Mutating a minibinder against beta-lactamase

The target is beta-lactamase from Spirochaetales, possibly a single domain of it: MNAQKGFIKTAEQPIKGLSAEQKAKLNRKGNEFFNKKDIQAAERIFMTTGYSDGLTRIGDYYVLNNEKIKALKFYRLAHNKNKENMLLDEFAAIIRLFI

The starting binder is: MKEEEEKEARKAADKLKPYIEKLEEIFKGANPEDKPIYERALKFLREFIKEFSAEEIFDLFEEYKKMIK

A model of the two together, with the target as the first chain:
């Protein structure tokens, strides 16, 4: 979104978040951790950078480990509506007991 | 333990109150032999609370309710 393109600017704006270059460097490191099976380190990095593909891979990992509610968290963080809705549909019978 | 924690727990309970009341209704209307259904739903909610705040759960379920009409 446009807000991230402008958040490394003058002192008028809050100094929060990361530049695109910092995000790219972190995401490369997060991918390295993920490939080494250090999922916890990878997820911390991807949560910090907001890397949608990385967060989706974290979600996929948790699905494979039968932790689907945790996976739902990462699919929402990734803004991956297709996979988010797949899990919600899978939970439908239980969710309908609440609604 | 702390008053602050009790206030946060009350806010969470208020947000989840409709869902909790729904489960209590199901439990009251069912024989004790229907305990597995109640336990499954309660376990699901407990797992959900580990990953989401009560407000996030409320928002997610309300959003899903609108999707399925």
């Amino acid at each position: 979104m446009n807000a991230q393109k402008g958040f490394i600017k003058t002192a008028e704006q809050p100094i929060k978040g990361l530049s695109a270059e910092q995000k790219a460097k972190l995401n490369r490191k997060g991918n390295e951790f993920f490939n080494k099976k250090d999922i916890q380190a990878a997820e911390r990095i991807f949560m910090t950078t907001g890397y949608s593909d990385g967060l989706t891979r974290i979600g996929d990992y948790y699905v494979l480990n039968n932790e689907k509610i945790k996976a739902l968290k990462f699919y929402r963080l990734a803004h991956n509506k297709n996979k988010e809705n797949m899990l919600l549909d899978e939970f439908a019978a239980i969710i309908r007991l609440f609604i | 333990m702390k008053e602050e924690e009790e206030k946060e727990a009350r806010k969470a309970a208020d947000k989840l109150k409709p869902y909790i009341e729904k489960l209590e209704e199901i439990f009251k209307g069912a024989n004790p032999e229907d305990k597995p259904i109640y336990e499954r739903a309660l376990k699901f909610l407990r797992e959900f609370i580990k990953e989401f705040s009560a407000e996030e759960i409320f928002d997610l379920f309300e959003e899903y309710k609108k999707m399925i009409k």

All structures and outcomes here are computed rather than measured, so real binding may differ.

1. What does the binder mutation E51R do to the interaction? Result: It is predicted to loosen it greatly. In the parent, the best design so far, E51 on helix 2 lies against target I69 and K70. The variant cannot be placed reliably, perhaps because arginine brings positive charge toward target K70 and K73.

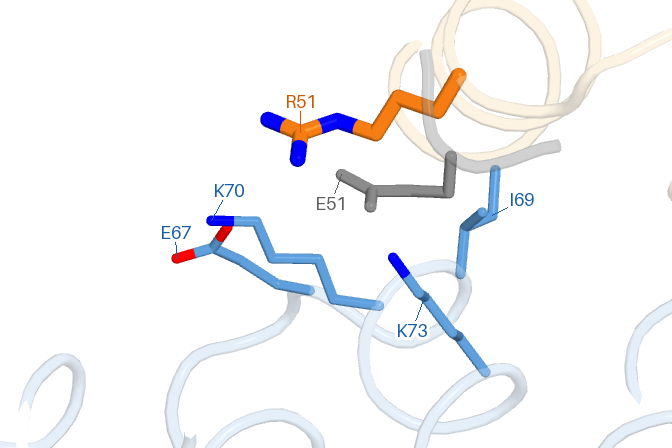
E51R near target I69, K70 and K73, with the old side chain gray, the new one orange and target residues blue. Dashes in these pictures mark polar contacts in a single prediction; the text counts only contacts that most of the models share.

2. Does the Y64L variant bind more tightly than the parent? Result: No, less tightly, by prediction. Binder Y64, on helix 3, touches target L88, A92 and I95 and hydrogen-bonds to target D89. Leucine cannot make that bond, which may matter, although its own contacts are uncertain.

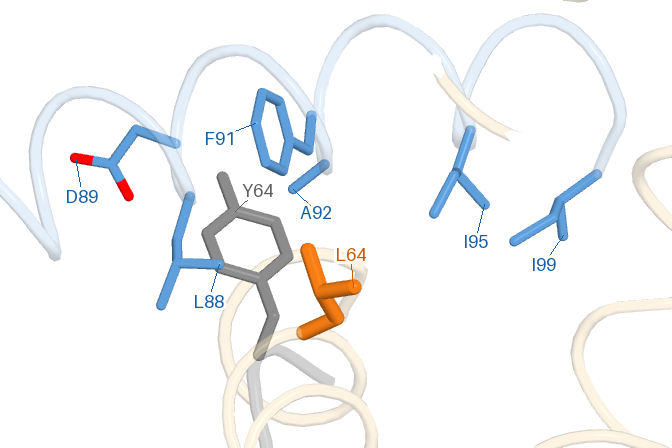
Y64L near target L88, D89, A92 and I95.

3. Would swapping the parent for the F61Y and K65M variant improve the binder? Result: No, it is a predicted setback. On helix 3, F61 meets target I95 and F98, and K65 meets target I99. A hydroxyl may suit that nonpolar patch poorly, but the variant's placement is unclear and either mutation could be responsible.

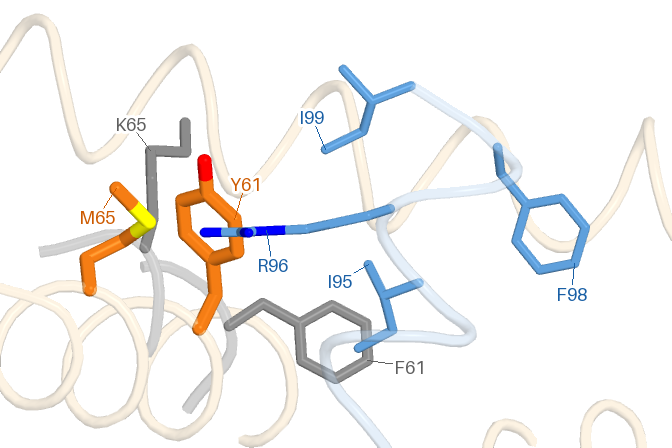
F61Y and K65M near target I95, F98 and I99.

4. Would dropping F61V mean missing a better binder? Result: No, predicted binding declines. No dependable complex emerges, but valine is probably too short to reach target I95 and F98 as the phenylalanine ring does.

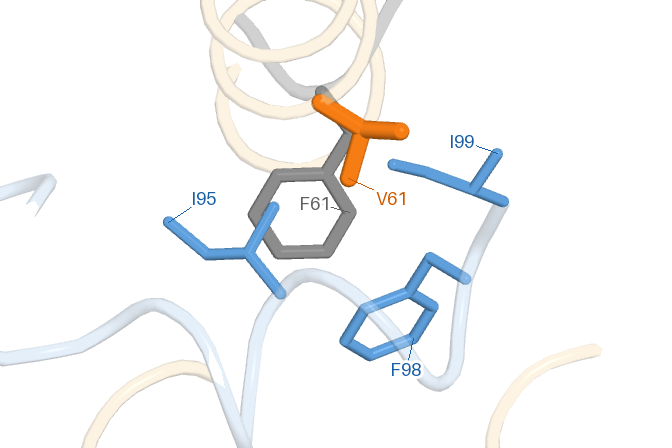
F61V near target I95, F98 and I99.

5. In what direction, if any, does E63V move binding? Result: Downward, as modelled. Binder E63, on helix 3, forms salt bridges with target R76 and K81 while sitting near the like charge of target E84. Valine's position is uncertain, but losing the attraction seems to outweigh relieving the repulsion.

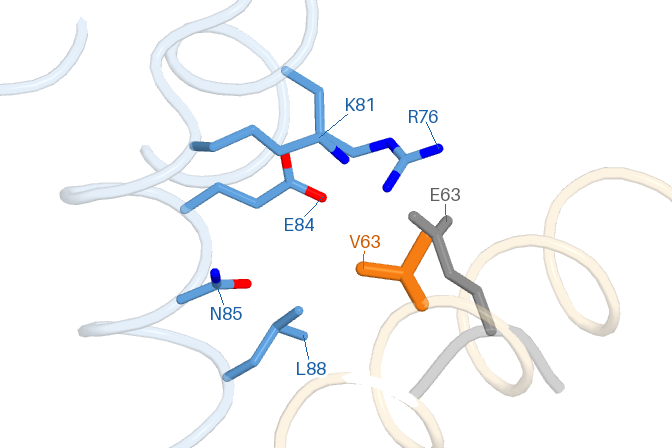
E63V laid onto the parent's pose, near target R76, K81 and E84.

6. How does Y64F rate as a change to binding? Result: Harmful, the prediction suggests. Phenylalanine keeps the ring and removes only the hydroxyl that bonds to target D89. This points to a useful polar contact, though the variant's structure is too uncertain to confirm it.

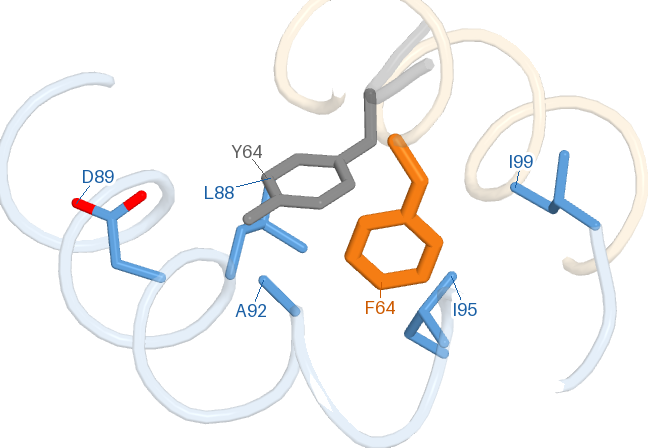
Y64F near target L88, D89 and A92.

7. What do Y19L and F61L together do to the interaction? Result: They are expected to loosen it sharply. Binder Y19, on helix 1, and F61 both rest against target F98. Removing both rings may leave it poorly enclosed, but no trustworthy arrangement is found and neither mutation is tested alone.

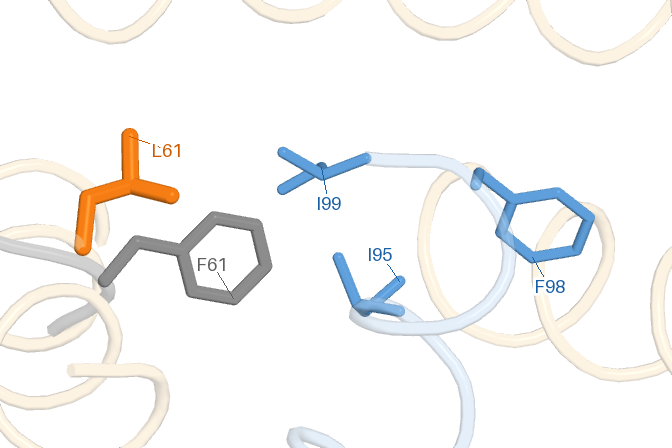
F61L near target I95, F98 and I99.

8. Does the M67R variant bind more tightly than the parent? Result: Yes, it is predicted to, and it becomes the parent. On helix 3, methionine simply leans on target N85. Arginine keeps that contact, adds a hydrogen bond to it and forms a salt bridge with target D89, a likely source of the gain. Binder Y64 now also reaches target I99.

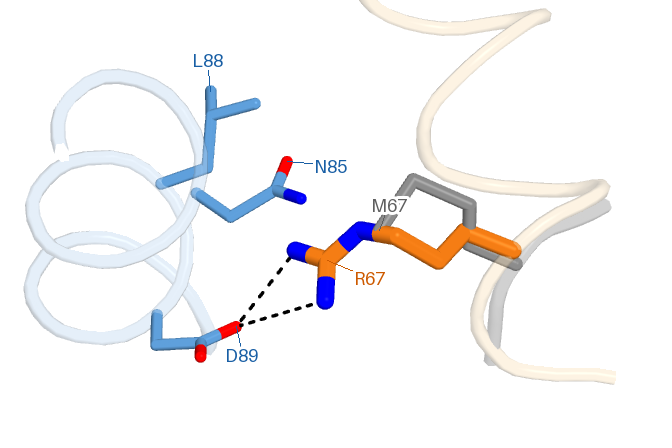
M67R near target N85, L88 and D89.

9. Would swapping the parent for the E51Y and R67Y variant be an improvement? Result: No, the computed change is lateral, so the parent stays. Binder Y51 still touches target I69 and K70 and adds a backbone hydrogen bond with target K73. Binder Y67 touches target N85 but loses arginine's polar bonds. New links may compensate, including a salt bridge from binder E56 to target K73 and a hydrogen bond from binder Y64 to target D89.

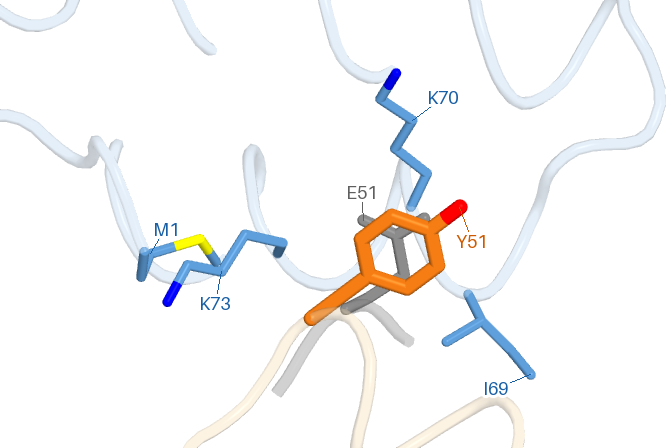
E51Y near target I69, K70 and K73.

10. With R67 in the parent, would skipping Y64L mean missing a better binder? Result: No, modelled binding falls steeply. Leucine keeps target L88, A92 and I95, gaining F91 but losing I99. Elsewhere, binder Y19 leaves target F98 and binder L60 shifts from target L88 to L72. These rearrangements do not clearly explain so large a decline.

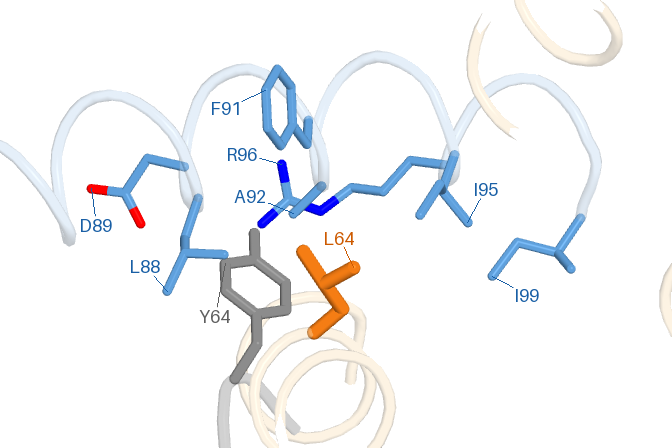
Y64L near target L88, F91, A92, I95 and I99.

11. Which way, if any, does L60D move binding? Result: Far downward, by prediction. Binder L60, on helix 3, nestles against target R76 and L88. The variant has no convincing fit. Aspartate might pair with that arginine, but it probably sacrifices nonpolar contact and may be repelled by target E84.

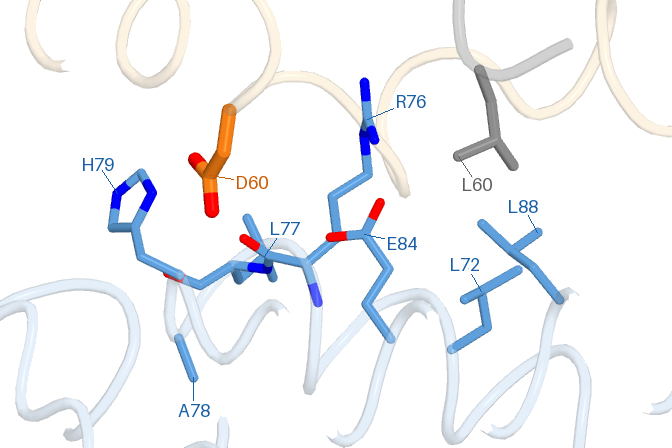
L60D laid onto the parent's pose, near target R76, E84 and L88.

12. How does F48L rate as a change to binding? Result: Beneficial, as computed, and it is carried forward with M67R. On helix 2, the smaller side chain keeps target I69 and gives up target L72. Binder F44 gains target F98, and binder E47 gains target I69 as F52 leaves it. Trimming the ring may let its neighbors settle better.

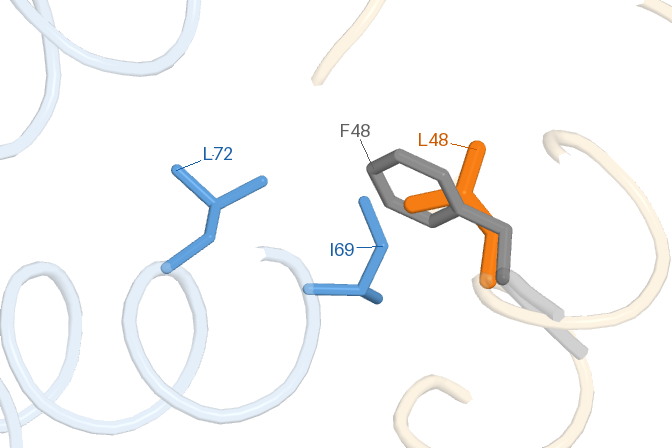
F48L near target I69 and L72.

13. What does A41Y do to the interaction? Result: It loosens the modelled interaction. On helix 2, alanine touches target F98, whereas tyrosine meets target I94. Binder K22 and L23 lose target F98, though binder L16 gains it. The added bulk appears to disturb the fit around that ring.

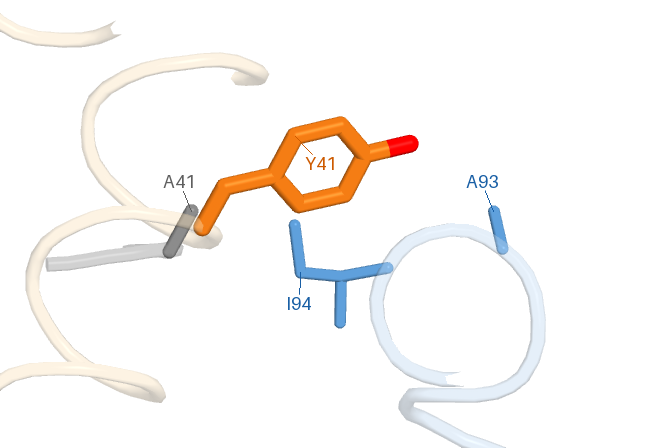
A41Y near target A93 and I94, with the parent laid onto the new pose.

14. Does the L23F and L60A variant bind more tightly than the parent? Result: No, it is expected to bind far less tightly. Binder L23, on helix 1, contacts target F98, where phenylalanine could crowd, while alanine at 60 could leave a gap by target R76 and L88. With paired mutations and no reliable complex, the cause stays open.

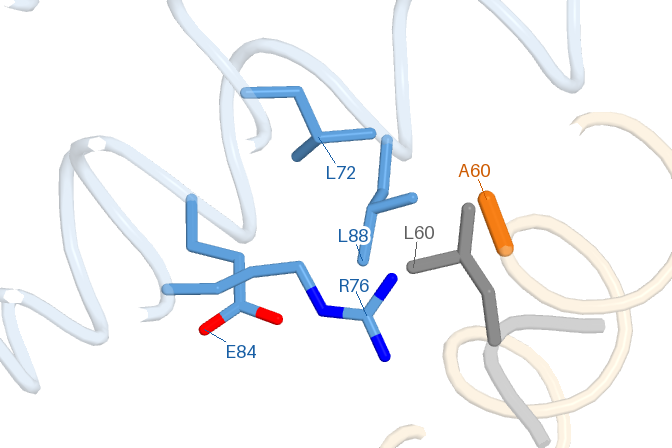
L60A near target L72, R76 and L88.

15. Would swapping the parent for L48K improve the binder? Result: No, it is a large predicted setback. Binder L48 covers target I69. Lysine's placement is unresolved, but it would plausibly put a charge against that nonpolar side chain, in a region already rich in target lysines.

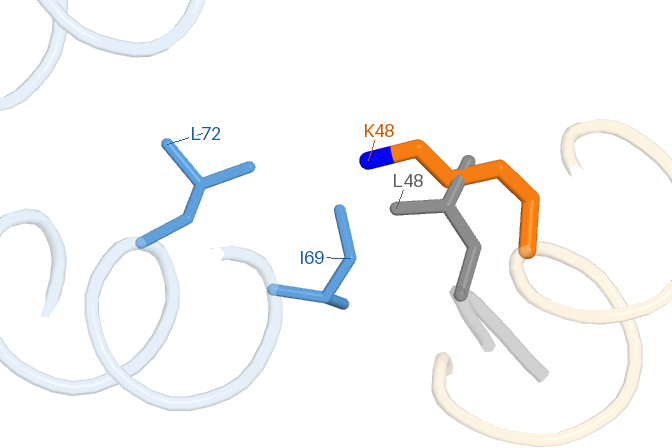
L48K laid onto the parent's pose, near target I69 and L72.

16. Would dropping the Y19H and K65Y variant mean missing a better binder? Result: No, computed binding declines greatly. In the parent, Y19 meets target F98 and K65 meets target I99. Histidine offers less nonpolar surface, and a ring at 65 may fit poorly, but the variant docks too uncertainly to separate these possibilities.

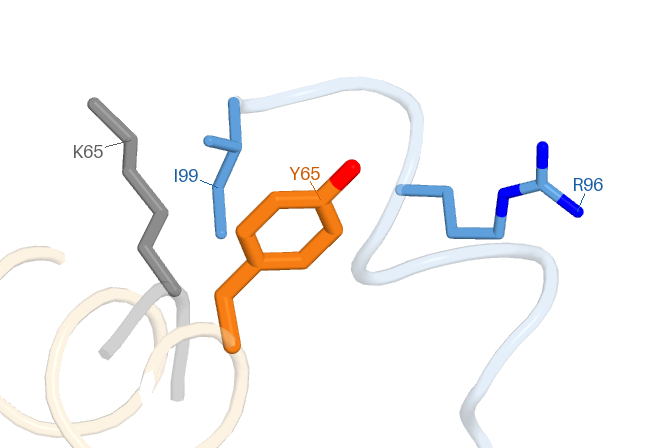
K65Y near target R96 and I99.

17. In what direction, if any, do F44I and Y64L move binding? Result: Steeply downward, the prediction says. Binder F44, on helix 2, spans target I69, F91, I94, I95 and F98, of which isoleucine retains only F91 and I94. Leucine at 64 gains target F91 but loses I95 and I99. Shrinking both rings probably leaves too much of this surface uncovered.

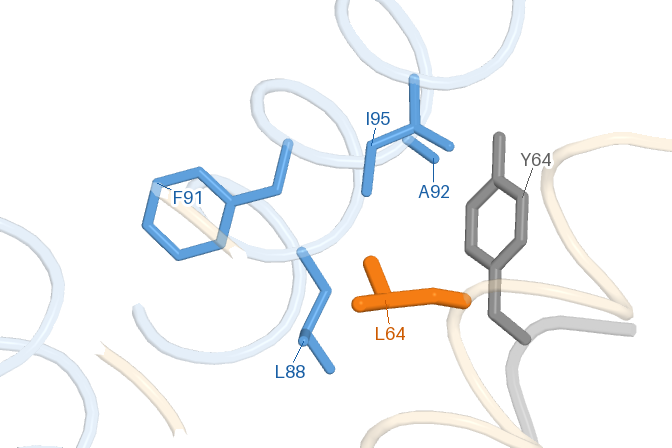
Y64L near target L88, F91, A92 and I95, with the parent laid onto the new pose.

18. How do E47D and Y64L together rate as a change to binding? Result: Beneficial, as modelled, and both are kept. On helix 2, D47 touches target I69 as glutamate does, while binder L64 trades target I99 for F91. Hydrogen bonds involving backbone appear between binder K43 and target N66, and between binder E51 and target K73. Helix 2 may sit better, but neither mutation can be credited alone. Y64L's earlier losses suggest that its effect depends on the surrounding sequence.

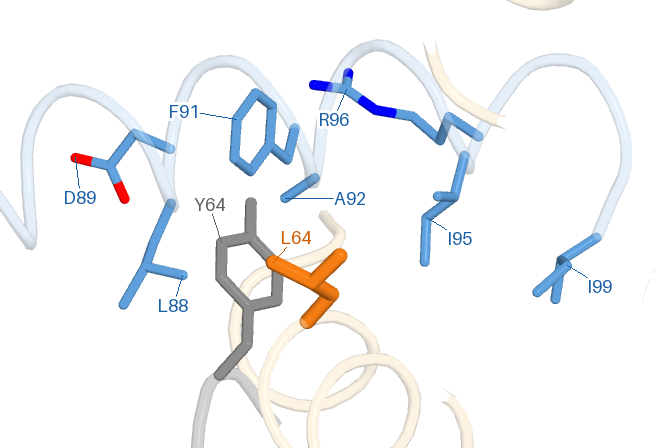
Y64L near target L88, F91, A92, I95 and I99.

The best design carries E47D, F48L, Y64L and M67R, has a confidently modelled interface, and is predicted to bind far better than the start: MKEEEEKEARKAADKLKPYIEKLEEIFKGANPEDKPIYERALKFLRDLIKEFSAEEIFDLFEELKKRIK

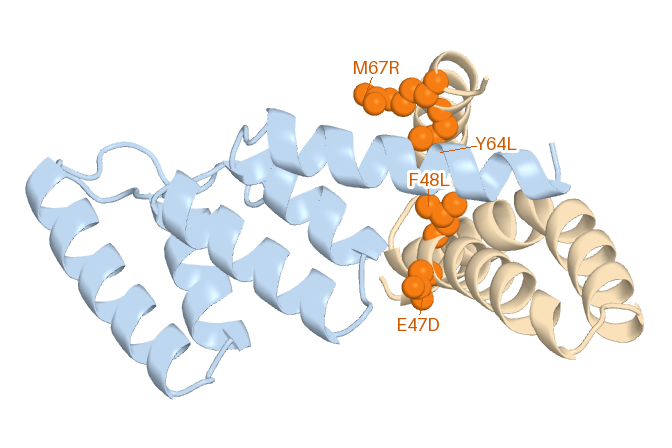
The final complex, with the target pale blue, the binder pale orange and side chains that differ from the start as orange spheres.

The predictions favor a binder that covers the target's nonpolar surface, from I69 across F91, I94 and I95 to F98. On the binder, that means aromatic rings at 44 and 61 and probably 19, a small residue at 41, and leucine at 48 and 60. Position 64 depends on context: tyrosine is preferred in the earlier designs, and leucine succeeds only alongside D47, L48 and R67.

Around this core, the predictions favor complementary charges: binder E51 by target K70 and K73, binder E63 by target R76, and binder R67 by target N85 and D89. They argue against reversing the charge at 51, removing it at 63, adding charge at 48 or 60, enlarging 41 or shrinking 61.